The target was a PF14359 domain protein.

Target sequence: MRIYLSGPITGVENYHLNFLKAENQVRDIFKNDEVINPMWMGNMLPGGSHEEYMTICFALVGMADKMVMLEGWQQSQGARMEKKLAEEMGIDVLELGASGEIKGQCI

Starting minibinder sequence: MKYKIVESLMRVEDPEKVEKLMKYYKEYVSKYKHFRINGKLLDDENIEVQIIIELPDGSYLVVIFRKDGDKKSVELARVEEE

Predicted structure:
Amino acid sequence: MRIYLSGPITGVENYHLNFLKAENQVRDIFKNDEVINPMWMGNMLPGGSHEEYMTICFALVGMADKMVMLEGWQQSQGARMEKKLAEEMGIDVLELGASGEIKGQCI
Amino acid sequence: MKYKIVESLMRVEDPEKVEKLMKYYKEYVSKYKHFRINGKLLDDENIEVQIIIELPDGSYLVVIFRKDGDKKSVELARVEEE
Repeated sequence: MRIYLSGPITGVENYHLNFLKAENQVRDIFKNDEVINPMWMGNMLPGGSHEEYMTICFALVGMADKMVMLEGWQQSQGARMEKKLAEEMGIDVLELGASGEIKGQCI
Repeated sequence: MKYKIVESLMRVEDPEKVEKLMKYYKEYVSKYKHFRINGKLLDDENIEVQIIIELPDGSYLVVIFRKDGDKKSVELARVEEE
């Protein structure tokens, strides 16, 4: 199964470190699942518009079986949009706590 | 000019997931204008929709929805001019 990581990128100084930490925590909990980490989009589309970035990320969300929301997702417009899409598609949405614990589905 | 897939990054063939995602893209594009469906970069009769984003190096990142009979897929691919 595939797990998409959703969280703040725009305006976050060290967002790549947050996503790498989250990836490691999720892989440790869900050992048999593949992780889709959107952090690599910044490398492929440097300077891309918000719309371009969201277009690609929505495809990645749609290819996932689960979504894990990273800390701070509530303040991220992109993460909120991704969560809405996941919910409309019936994708399980979970939250990653500050200590790396997984919480239940968000509504 | 001809274009081809040079790298297939991710592909899903679950018809339910593909159909839900295509429906969302159609609704989303109509509301938010930041999704653009540019003409036929890839000229494949089984492709229903191509969502095309130009990359800085002149290649493209494309979300490709295909239908071949009952088979449906969505693919994220990198595309270059031949």

All structures, and every judgement of whether an edit raised, lowered or preserved binding, were computed rather than measured.

The first candidate carried K17L, which the model said greatly weakened the interface relative to the parent sequence (the best design so far, here the starting one). K17, in the binder's first helix, had formed a salt bridge with target D65 and a hydrogen bond to the backbone of target A64. A leucine side chain can do neither, which may explain why the candidate could not be placed reliably on the target.

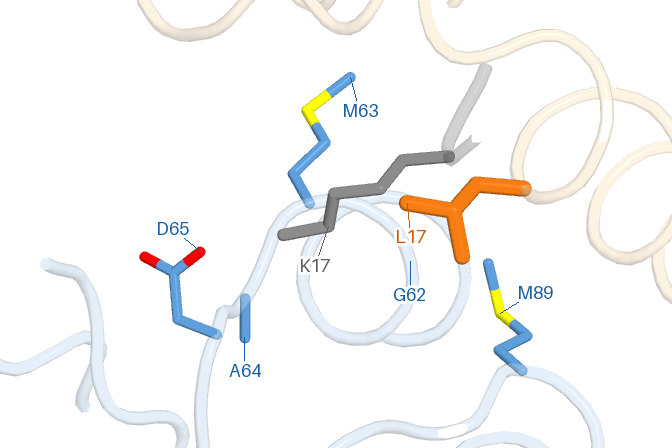
K17L near target A64, D65 and M89, with the old side chain in gray, the new one in orange and target residues in blue. Only one of the repeated predictions is pictured each time, with dashes for its possible hydrogen bonds; the text follows the consensus of the predictions, so the two can differ.

For the K17W/L21S candidate, predicted affinity declined sharply, and no dependable binding arrangement emerged. Binder L21, a helical turn beyond K17, had rested against target G62 and M89. Serine offers little nonpolar surface for that patch, and tryptophan has no charge to pair with target D65. Either loss, or both, could have been responsible.

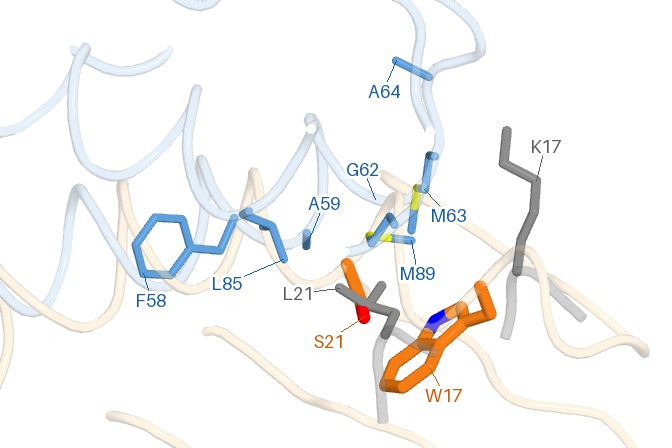
K17W/L21S laid onto the parent sequence's pose, near target G62, A64 and M89.

Next to the parent sequence, the L21V candidate was predicted to bind far worse, and its position on the target was uncertain. Valine is still hydrophobic, but it is shorter than leucine and less suited to a helix. Target G62 has no side chain, so the binder probably needed leucine's reach to fill the space between it and target M89.

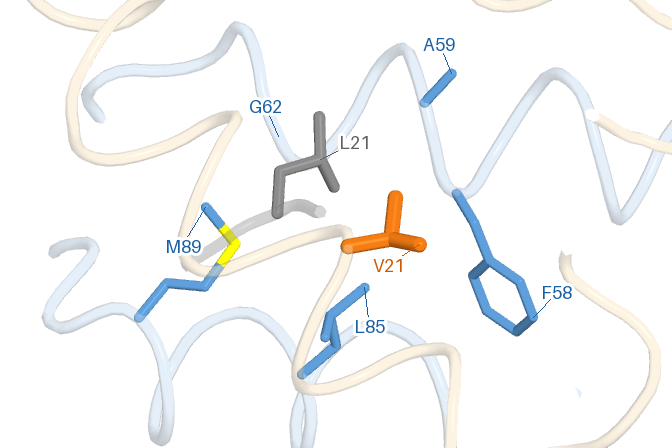
L21V facing target F58, A59, G62 and M89.

With L21Q/I53N installed, the design was expected to be an inferior binder. I53, on the binder's third strand, had touched target L45, E52, T55 and I56, while binder L21 covered target G62 and M89. Both edits put polar amides at largely nonpolar contacts, where burying them is likely to be costly. The modelled complex was unreliable, and the two effects could not be separated.

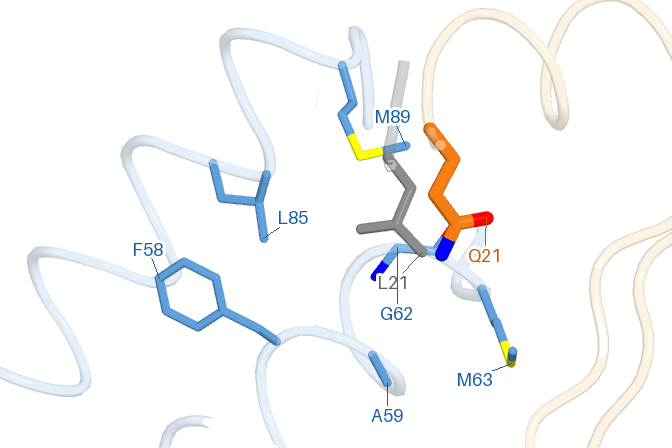
The L21Q edit of L21Q/I53N, near target G62, M63 and M89.

Under L9F, interaction with the target was predicted to be strongly favoured. Position 9, on the binder's first strand, lay against target M44 both before and after the edit. Around it, binder L55 and L61 gained contact with target L45, and binder L76 with target M44. Aromatic rings pair well with methionine, and the larger side chain may have tightened the whole hydrophobic cluster. This candidate became the parent sequence.

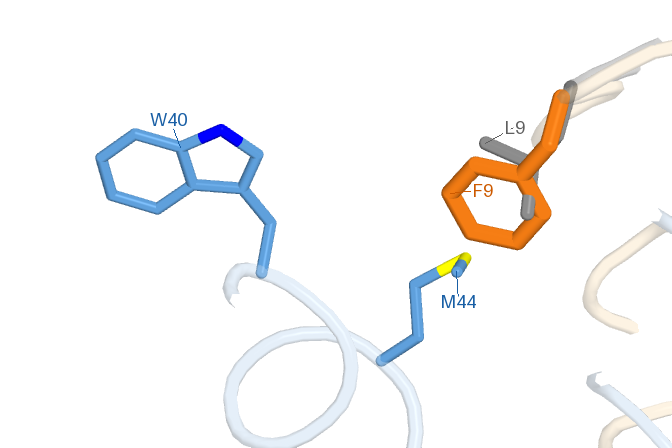
L9F beside target W40 and M44.

Y24D came next, with computed affinity greatly diminished versus the new parent sequence. From the binder's first helix, Y24 had leaned on target F58 and L85. Aspartate removed the ring and brought a negative charge to this greasy patch, not far from target E88. That mismatch was a plausible reason why no convincing complex was obtained.

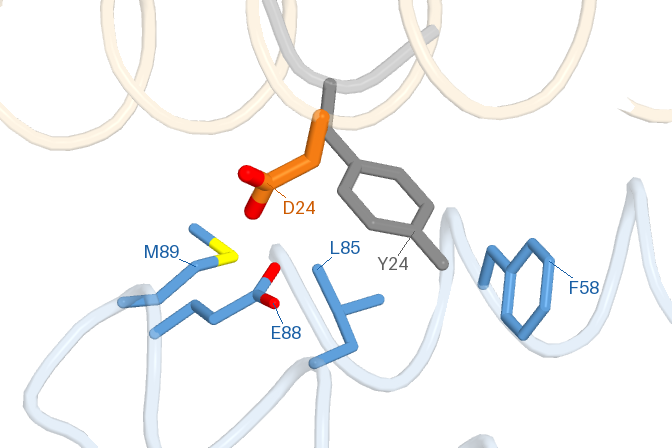
Y24D laid onto the parent sequence's pose, near target F58, L85, E88 and M89.

According to the model, P56K weakened the interface substantially. This binder loop residue only grazed target P46, whether as proline or as lysine, so the local contact did not explain the result. Elsewhere, binder R11 lost its backbone hydrogen bond to target R2, and binder I53 and L76 lost contact with target T55 and M44 respectively, although binder Y25 gained packing against T55. Proline's rigidity may have helped hold the neighbouring strands in place.

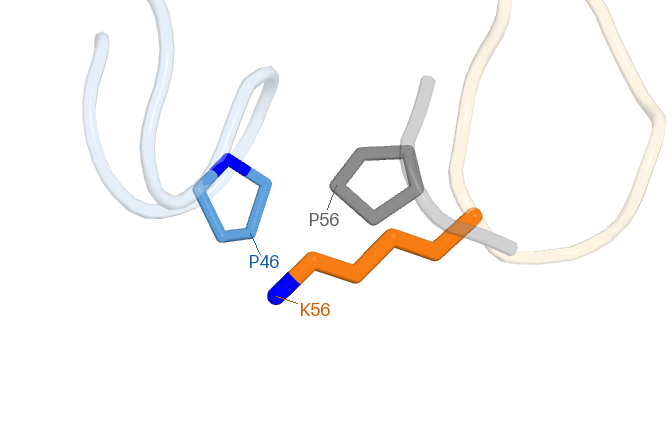
P56K beside target P46.

For the F9Y candidate, predicted affinity held about steady. Tyrosine sat against target M44 as phenylalanine had, while binder Y32 and F35 picked up contacts with target E51 and E52 respectively. The ring appeared to be what mattered on this part of the first strand, with the hydroxyl tolerated but of no clear benefit. The parent sequence kept F9.

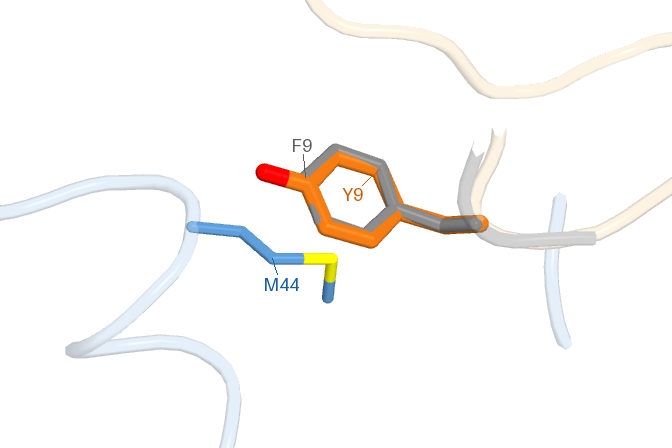
F9Y beside target M44.

Compared with the parent sequence, K20Y/L61Y was expected to bind much worse, and it had no well-defined placement. K20, on the binder's first helix, had lain along target M89. L61, on its fourth strand, had nestled among target M44, L45 and I56. A bulky, polar-tipped tyrosine may have crowded that hydrophobic cluster, but neither edit was tried alone, so the blame could not be assigned.

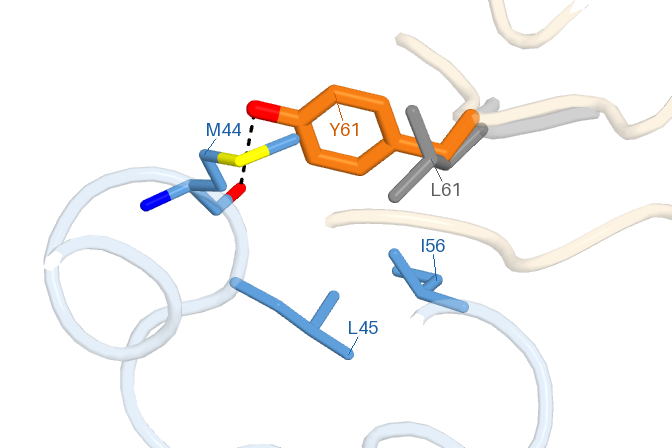
The L61Y edit of K20Y/L61Y, among target M44, L45 and I56.

With I53K in place, the design was predicted to be a superior binder. Isoleucine had contacted target E52, T55 and I56, whereas lysine ran along target L45 and E52 and formed a salt bridge with the latter. Its hydrocarbon stem and charged tip seemed to suit this boundary between nonpolar and acidic surface.

Contacts along the binder's helix changed too. Y24 traded target F58 for E88, Y28 reached target K84 and L85, and Y25 lost its hydrogen bond to the backbone of target A59. The parent sequence now carried L9F/I53K.

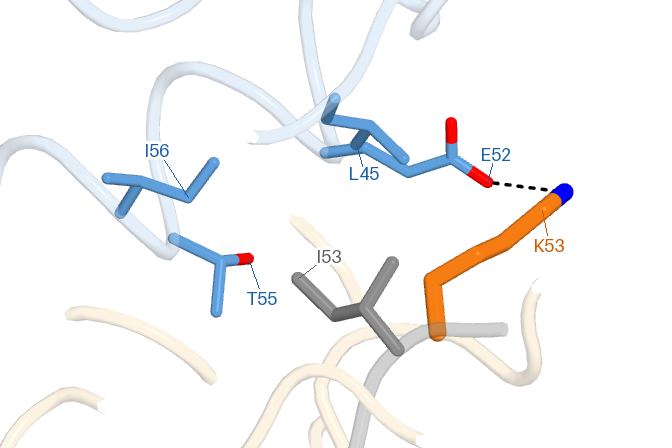
I53K near target L45, E52, T55 and I56.

Under Y25L, the modelled interaction was heavily disfavoured, with no trustworthy pose. Y25, in the binder's first helix, had packed against target F58 and A59 and donated a hydrogen bond to the backbone of target T55. Leucine cannot supply that bond, which may have been an important anchor in this particular parent sequence.

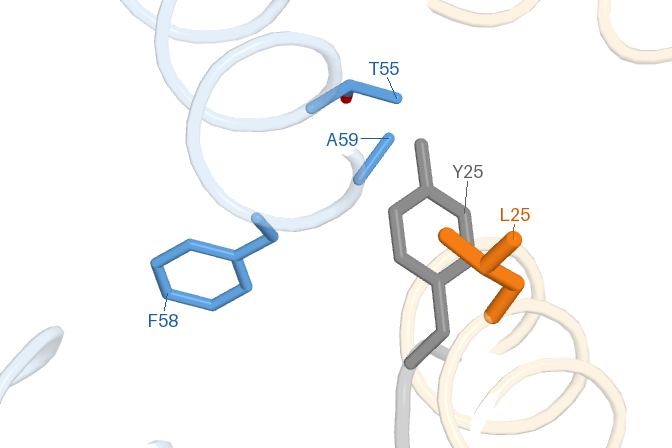
Y25L near target T55, F58 and A59.

Y28N left predicted affinity far below that of the parent sequence. On the binder's first helix, Y28 had spread across target F58, M81, K84, L85 and E88 and formed a hydrogen bond with E88. Asparagine made no lasting contact with the target. Binder Y24 returned to target F58 and binder Y25 regained its bond to the backbone of target A59, but this apparently could not replace the ring's broad coverage.

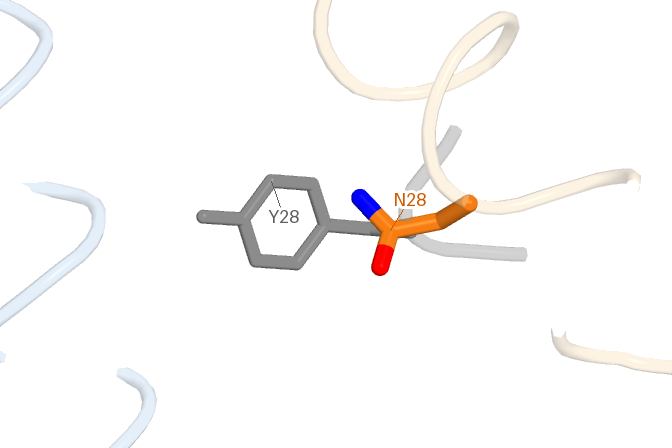
Y28N with the parent binder laid onto the new pose, and no target residue close enough to be drawn.

The model indicated that Y25L/K53I strengthened the interface. Binder L25 fitted against target T55, F58 and A59 without a hydrogen bond, and the restored I53 gave up the salt bridge to pack against target E52 and I56. Along the binder's helix, K17 gained contact with target M89, L21 with target A59, and Y24 with target F58.

Y25L had fared badly alongside K53, so its effect depended on position 53. Perhaps lysine held the binder in a way that needed tyrosine's reach, while isoleucine let the helix settle around the smaller leucine. This candidate became the parent sequence, differing from the start by L9F/Y25L.

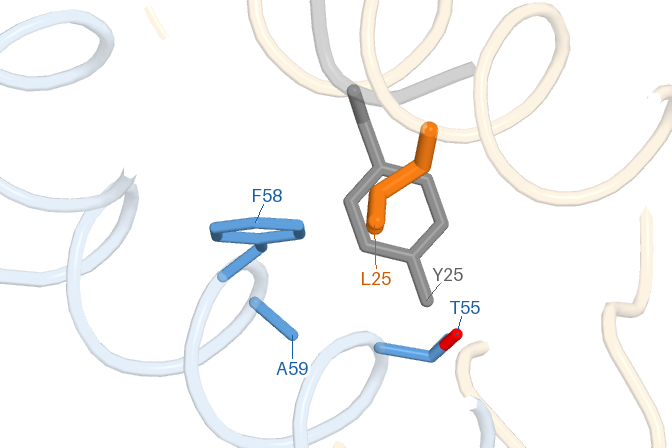
The Y25L edit of Y25L/K53I, near target T55, F58 and A59.

For F9L/K17T, computed affinity fell steeply, and the binder could not be positioned with confidence. The first edit removed the ring that lay on target M44. The second replaced the lysine that engaged target A64, D65 and M89 with a short, uncharged residue. Earlier single edits suggested that both were costly, though their shares here were unknown.

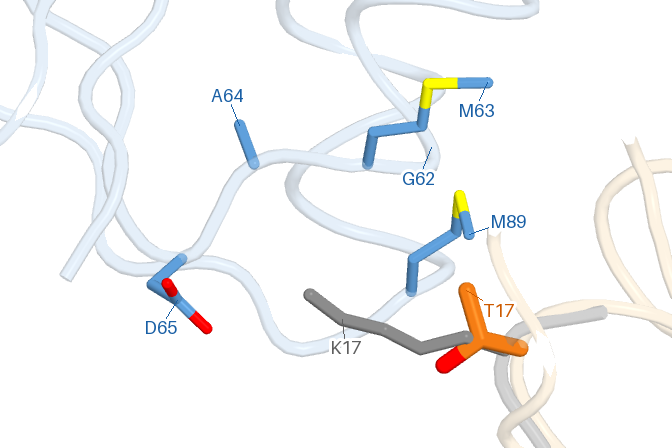
The K17T edit of F9L/K17T, near target A64, D65 and M89.

Set against the parent sequence, K20T was predicted to bind far worse. Threonine kept the contact with target M89 and added one with target E88, so local packing did not account for the drop. Farther away, binder M10 lost contact with target R2 and I36, and binder R11 lost its backbone hydrogen bond to R2. A beta-branched residue in the helix may have shifted the binder enough to loosen its first strand from the target.

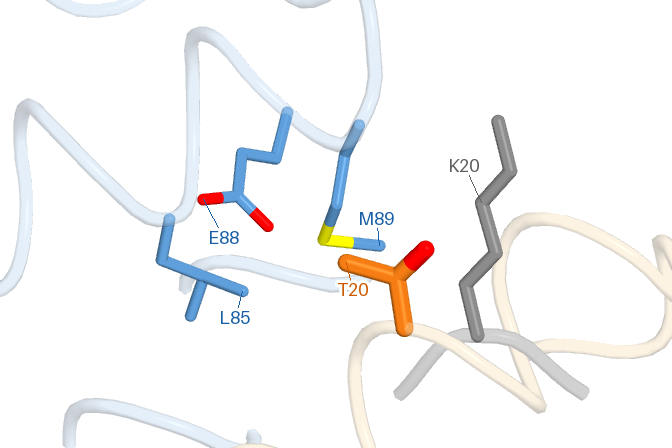
K20T near target L85, E88 and M89.

With I53Y installed, the design was expected to be a much poorer binder. Tyrosine kept contact with target E52, reached target L45 and G48, and formed a hydrogen bond to the backbone of target P46, but it no longer touched target I56. The ring may have been too large for isoleucine's place against the target helix, and its new contacts with the target loop apparently did not compensate.

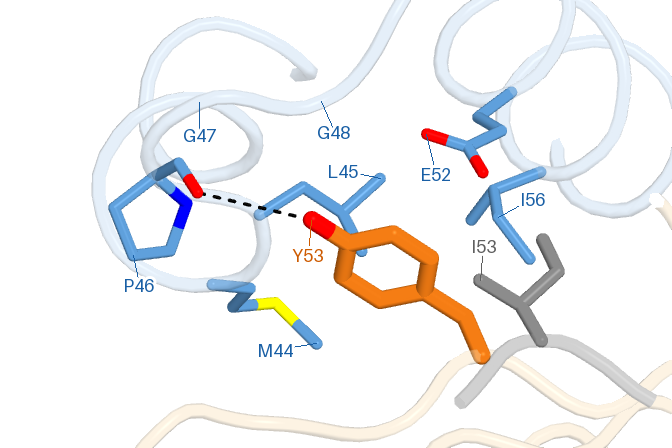
I53Y among target L45, P46, G48, E52 and I56.

Under L25V, binding was predicted to be strongly disfavoured, and the geometry of the complex was left in doubt. Binder L25 had spanned target T55, F58 and A59. As at binder position 21, valine probably fell short of the target surface while also making the helix less stable.

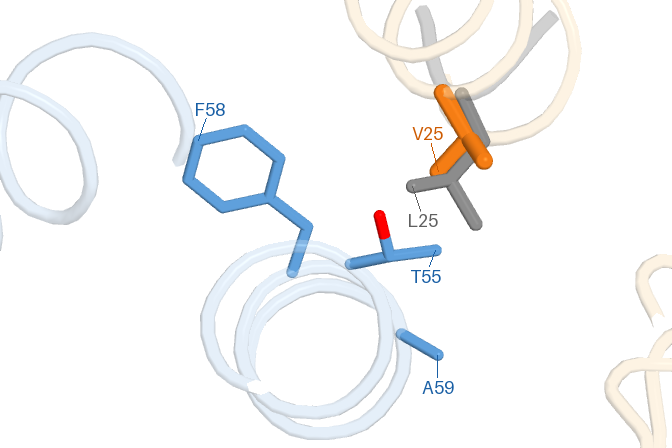
L25V facing target T55, F58 and A59.

I53A gave a computed affinity greatly diminished from that of the parent sequence, with no reliable bound structure. Binder I53 had linked the third strand to target E52 and I56. Alanine's methyl group likely left a gap there, offering neither isoleucine's packing nor lysine's charge pairing.

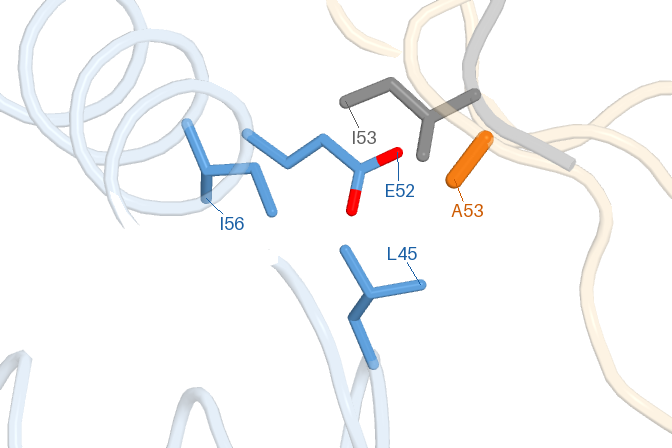
I53A near target L45, E52 and I56.

The best design overall was the Y25L/K53I candidate, whose net edits from the start were L9F/Y25L. It was predicted to bind far better than the starting minibinder, and its interface was modelled with confidence.

Final sequence: MKYKIVESFMRVEDPEKVEKLMKYLKEYVSKYKHFRINGKLLDDENIEVQIIIELPDGSYLVVIFRKDGDKKSVELARVEEE

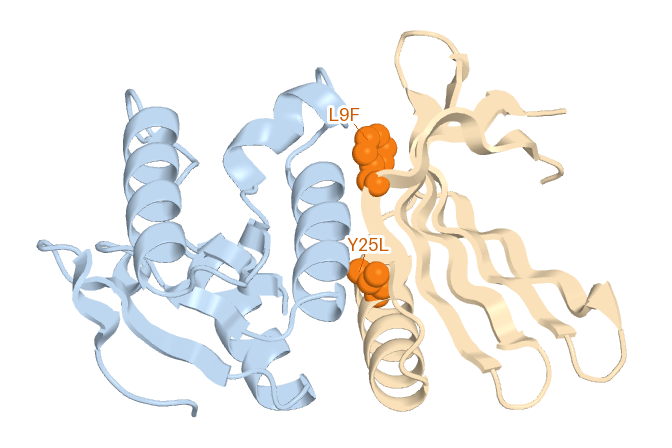
The whole final complex, with the target in pale blue, the binder in pale orange and the L9F/Y25L side chains as orange spheres.

Taken together, the predictions favoured a mostly hydrophobic binding face with a few polar anchors. On the binder's strands, they preferred an aromatic ring at position 9, either phenylalanine or tyrosine, against target M44, with binder L61 in the same cluster. Binder position 53 needed to engage target E52, through isoleucine's packing or lysine's salt bridge, and was best chosen together with position 25. Lysine did well with Y25 and badly with L25, and the best pairing was L25 with I53.

On the binder's helix, the predictions favoured lysine at 17 for target A64 and D65, leucines at 21 and 25 to reach the small target residues A59 and G62, and tyrosines at 24 and 28 to cover the patch around target F58. They also favoured keeping binder K20 and P56, whose single replacements cost the distant backbone hydrogen bond between binder R11 and target R2. The changes they argued against were removing the charge at 17, shortening 21 or 25 to valine, putting small polar residues in place of the helix's rings, and making 53 as small as alanine or as bulky as tyrosine.